A nanobody against an MpsC domain-containing protein

The starting design is a 120-residue nanobody that sets all three binding loops (CDR1, CDR2 and CDR3) against helices and nearby loops of its target, a Na+-translocating membrane potential-generating system MpsC domain-containing protein from Pleurocapsales. All structures and outcomes here come from computation, not measurement.

Target: MNKKVIRTKEIENLLSQKIRDAYQDRLEHKLDKVSYKLFDHTLVVMLEGITTSPEKVLRNNDRIYLANQVREVIDNVMQSQIQEIIEEVFDIKVVDFLSDTTIDNNLTGAIAIFEFKPNSI

Starting design: QVQLQESGGGLVQPGGSLRLSCAASGSLFAIPLTGWYRQTPGNQRELVATILRSGNADYADSLKGRFTISRENAENTVYLQMNSLKPEDTAIYYCKYHILSREGELNPYWGQGTQVTVSS

Numbering is sequential along each chain, without an antibody scheme. The binder's Tyr37 and His98 hydrogen-bond to target Glu10, and its Lys96 and Arg53 form salt bridges with target Glu10 and Asp91, respectively. Its Leu33, Leu52 and Leu106 cover target Ile11 and Leu14, while its Ala30, Pro32 and Leu100 meet target Phe90, Ile92 and Phe116. All mutations are in the binder.

Q: Is predicted binding lost with Ser101Val?

A: Yes, it declines. This CDR3 serine only grazes target Phe116, yet with valine the binder cannot be placed reliably. So small a contact does not explain the decline.

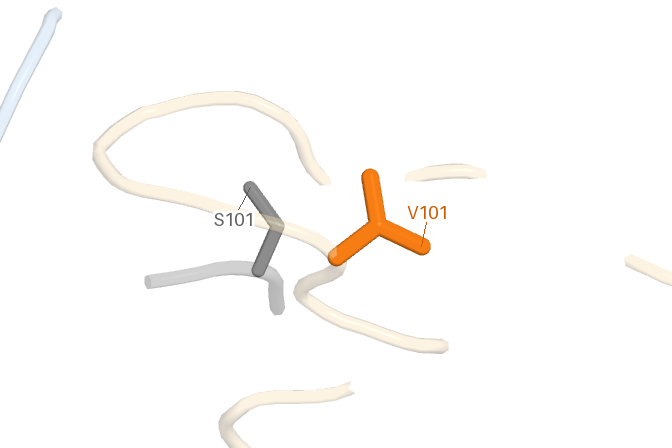
Ser101Val, with the old side chain gray and the new one orange; target residues, blue in close-ups, are too distant to appear. The close-ups each come from a single predicted structure, whose polar contacts are dashed; the text goes by what most predictions agree on, which may be fewer bonds.

Q: Does Leu106Glu affect how the binder is predicted to bind?

A: It seems to: modelled binding weakens greatly. Leu106 in CDR3 rests on target Thr8 and Ile11, and the mutant has no dependable binding position. A negative charge probably suits this partly nonpolar spot near target Glu10 poorly. The starting design stays.

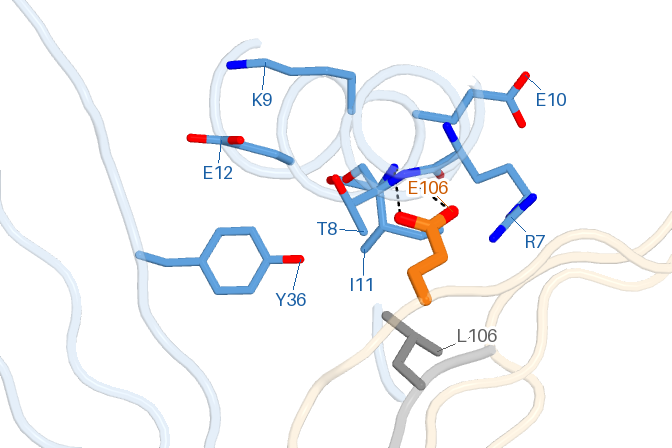
Leu106Glu, with target residues including Thr8, Glu10 and Ile11.

Q: Could you check whether Pro32Ala/Leu100Phe/Arg102Phe/Gly104Met gives the target a stronger partner than the best design so far?

A: Yes, a stronger partner is predicted, and all four mutations carry forward. In CDR3, Met104 lies against target Asp40, His41 and Phe114, whereas glycine hardly reached the target. Binder Phe100 keeps target Ile92 and trades Phe116 for Leu38 and Phe90. Binder position 102 gives up a backbone hydrogen bond with target His41 and leans on Asn119, while Ala32 in CDR1 still meets target Phe90. The binder's Phe29 and Asn107 also gain contacts with target Ile92 and Arg7, respectively. Broader nonpolar coverage may explain the gain, but this candidate isolates no single mutation.

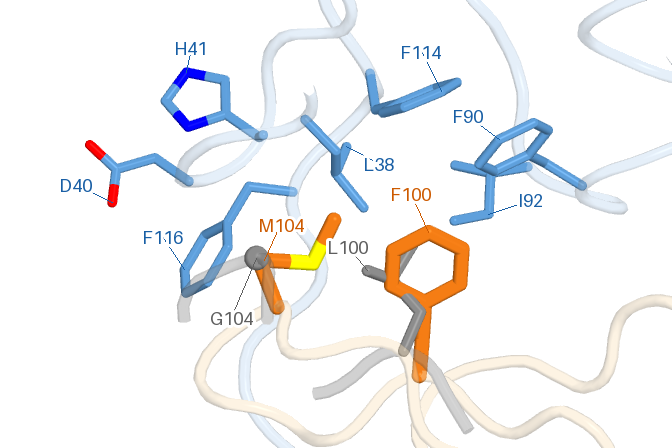
Gly104Met and Leu100Phe, with target residues including Leu38, His41, Phe90 and Phe114.

Q: Is binding expected to suffer with Arg53Tyr/Asn56Ala/Phe100Trp/Phe102Asn?

A: Yes, predicted binding falls sharply, and no convincing complex emerges. In CDR2, Arg53 had paired with target Asp91 and Asn56 had hydrogen-bonded to target Glu88. The two phenylalanines had covered target Leu38, Phe90, Ile92 and Asn119. Lost polar partners or an oversized tryptophan could each be responsible.

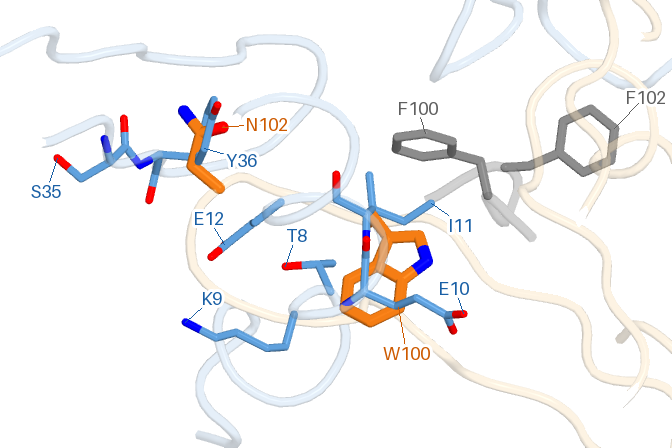
Phe100Trp and Phe102Asn, overlaid on the earlier design's pose, with target residues including Glu10, Ile11 and Tyr36.

Q: Can you tell me whether Phe100Met affects binding?

A: It seems to: predicted binding improves, making this the best design so far. Methionine touches the same target Leu38, Phe90 and Ile92, and its flexible chain may fit that hydrophobic patch better than a rigid ring. The gain comes even though binder Ala32 loosens from target Phe90 and binder Asn107 loses a hydrogen bond to target Arg7.

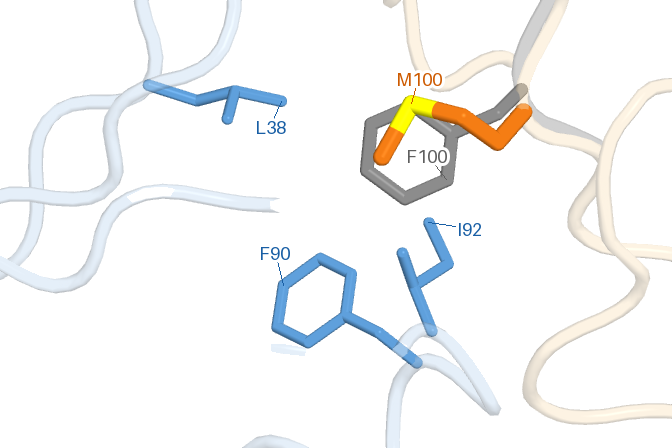
Phe100Met, with target Leu38, Phe90 and Ile92.

Q: Does Ile31Tyr give the target a stronger partner than the best design so far?

A: No, a weaker one is predicted. Either side chain at this CDR1 position only brushes target Phe90 and Asp91. Elsewhere, binder His98 and Leu106 lose their packing against target Glu10 and Thr8, respectively, suggesting an indirect cost.

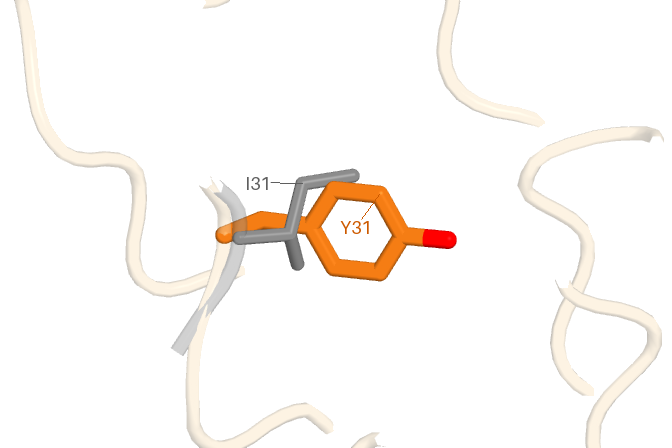
Ile31Tyr, with no target residue near enough to be drawn.

Q: Is modelled binding lost with Leu33Ile?

A: Yes, it declines steeply. Leu33 in CDR1 sits against Glu10, Ile11 and Leu14 on a target helix, and isoleucine leaves the binder's placement uncertain. The two residues are equal in size, so branching nearer the backbone may be the problem.

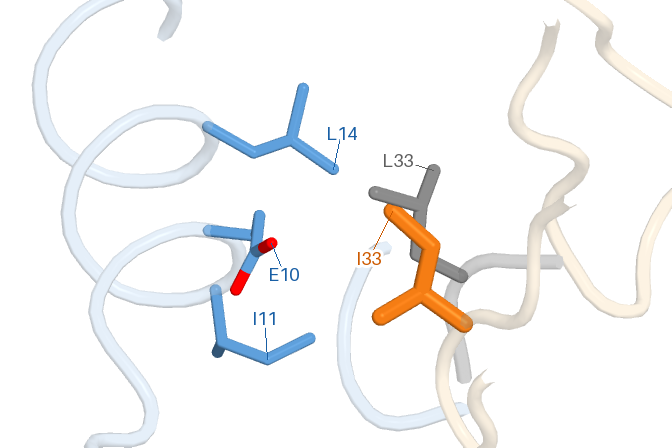
Leu33Ile, with target Glu10, Ile11 and Leu14.

Q: Does Leu33Tyr/Ser54Arg/Phe102Ser/Pro108Asp affect how the binder binds?

A: It seems to: computed binding weakens greatly, with no reliable arrangement of the pair. The candidate replaces the leucine on the target helix, a CDR2 serine hydrogen-bonded to target Glu88, a ring against target Asn119 and a proline skimming target Arg7. Their separate costs are unknown.

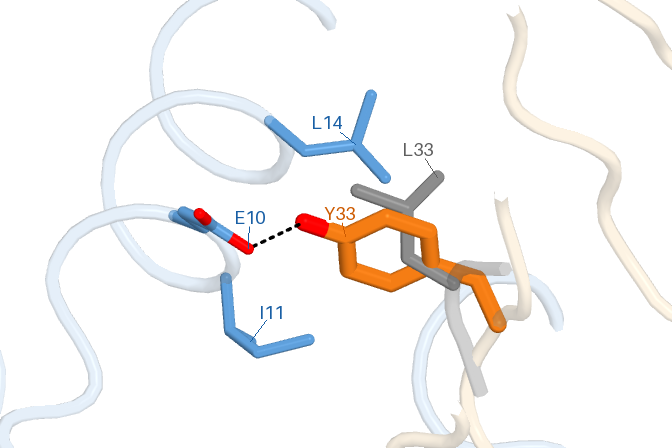
Leu33Tyr, with target Glu10, Ile11 and Leu14.

Q: Could you check whether Ala32Pro makes a stronger partner than the best design so far?

A: No, it is predicted to make a weaker one. Restoring proline renews packing on target Phe90, and binder His98 regains its hydrogen bond to target Glu10. However, binder Leu33 loses target Leu14, and binder Asn56 loses its bond to target Glu88. Proline's rigidity may shift neighbouring residues, and alanine stays.

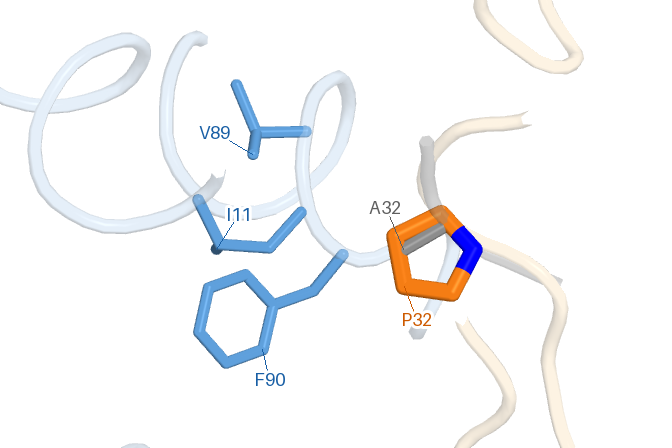
Ala32Pro, with target Ile11, Val89 and Phe90.

Q: Is binding lost with Phe29Arg/Ala30Val/Arg53Tyr/Phe102Leu?

A: Yes, predicted binding drops a long way, and the new contacts cannot be trusted. Previously, Phe29 and Ala30 in CDR1 met target Ile92, binder Arg53 paired with target Asp91, and binder Phe102 touched target Asn119. Both candidates containing Arg53Tyr fare badly, which suggests that the salt bridge matters, although both also replace Phe102.

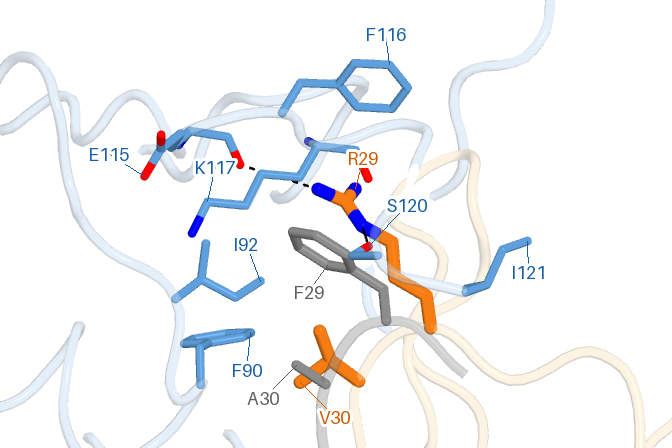
Phe29Arg and Ala30Val, with target residues including Ile92, Glu115 and Lys117.

Q: Can you tell me whether Phe29Arg alone affects binding?

A: It seems to: modelled binding improves, and the mutation is kept. Arginine preserves the packing against target Ile92 and Lys117 and adds a hydrogen bond to the backbone of target Glu115. Its long stem apparently stands in for the ring while its tip finds a polar partner. The previous candidate's decline therefore probably involves its other mutations.

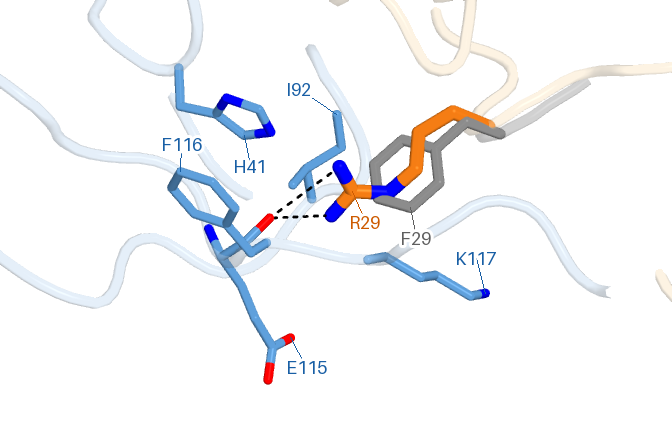
Phe29Arg, with target His41, Ile92, Glu115, Phe116 and Lys117.

Q: Does Leu52Tyr/His98Trp/Met104Asn/Leu106Asn give the target a stronger partner than the best design so far?

A: No, a far weaker one is predicted, without a credible docked position. Binder Leu52, His98 and Leu106 had lined the target helix from Thr8 to Leu14, and binder Met104 had covered target Asp40, His41 and Phe114. Larger rings may crowd the helix, while the short, polar asparagines probably sacrifice packing.

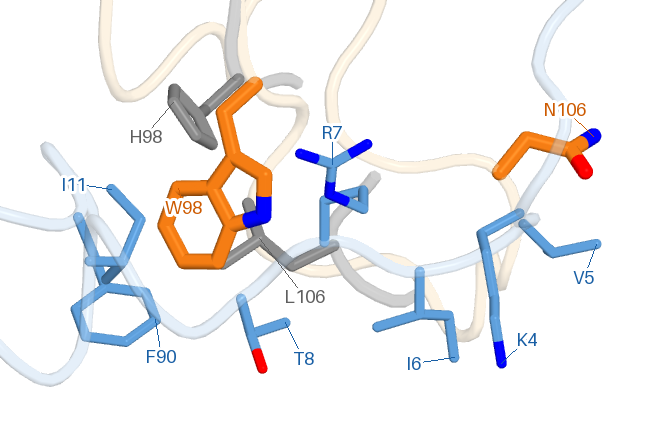
His98Trp and Leu106Asn, overlaid on the earlier design's pose, with target residues including Arg7, Thr8 and Ile11.

Q: Is binding lost with Leu33Ile now that the binder carries Arg29?

A: Yes, predicted binding again declines steeply. Leucine here contacts target Glu10 and Leu14, whereas isoleucine contacts Ile11 and Leu14. Binder Leu52 also loses its hold on target Leu14, so the altered branching may disturb a shared packing arrangement.

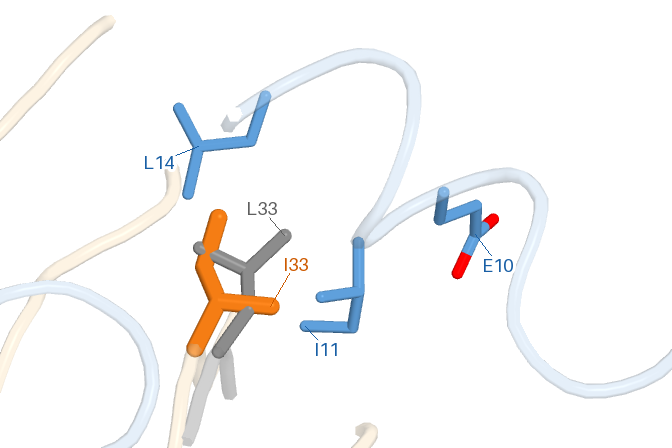
Leu33Ile, beside target Glu10, Ile11 and Leu14.

Q: Does Leu33Phe affect how the binder binds?

A: It seems to: computed binding is much weaker. The ring keeps target Glu10 and Leu14 and adds Ile11, but binder Leu52 again parts from target Leu14. Leucine's shape appears to matter more here than touching additional residues.

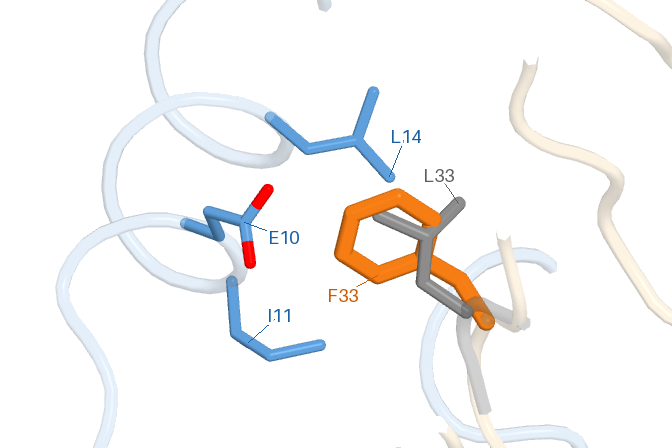
Leu33Phe, with target Glu10, Ile11 and Leu14.

Q: Could you check whether Ala32Arg makes a stronger partner than the best design so far?

A: No, a much weaker one is expected. Alanine lightly touches target Ile11, Val89 and Phe90, and arginine yields no well-defined complex. This hydrophobic corner probably cannot accommodate a long, charged side chain.

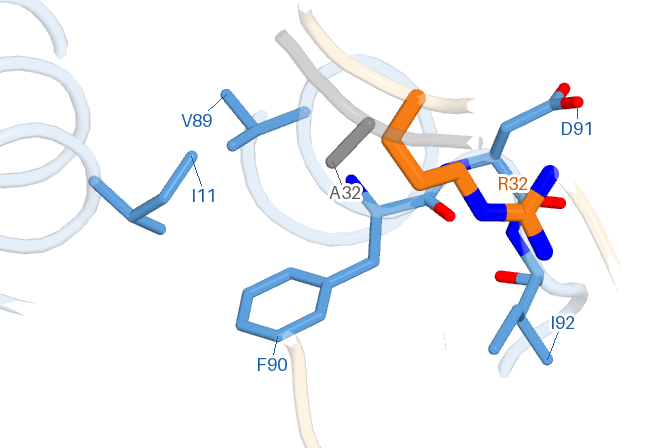
Ala32Arg, overlaid on the earlier design's pose, with target residues including Ile11, Val89 and Phe90.

The best design overall carries Phe29Arg/Pro32Ala/Leu100Met/Arg102Phe/Gly104Met. It is predicted to bind far better than the start, with a confidently modelled interface.

Final design: QVQLQESGGGLVQPGGSLRLSCAASGSLRAIALTGWYRQTPGNQRELVATILRSGNADYADSLKGRFTISRENAENTVYLQMNSLKPEDTAIYYCKYHIMSFEMELNPYWGQGTQVTVSS

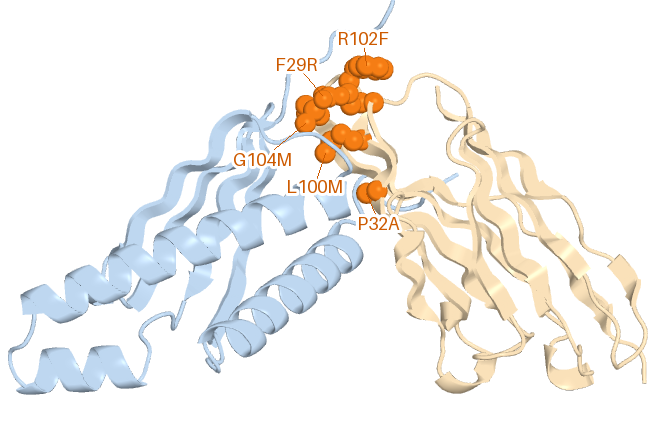
The final complex, with the target pale blue, the binder pale orange and side chains that differ from the start as orange spheres.

The predictions favor a binder that lines the target's Thr8 to Leu14 helix with Leu33, Leu52, His98 and Leu106. The favored design also gives the target's acidic residues polar partners: binder Tyr37 and Lys96 for Glu10, Ser54 and Asn56 for Glu88, and Arg53 for Asp91, although none of these partners is tested alone.

Single mutations support a flexible methionine at binder position 100 against target Leu38, Phe90 and Ile92, an arginine at 29 that both packs and hydrogen-bonds, and a small alanine at 32. The binder's nonpolar Phe102 and Met104 extend the interface, with support only as part of a group. In the binder, the predictions argue against reshaping Leu33, putting a negative charge at 106, or introducing proline or arginine at 32, tyrosine at 31 or valine at 101.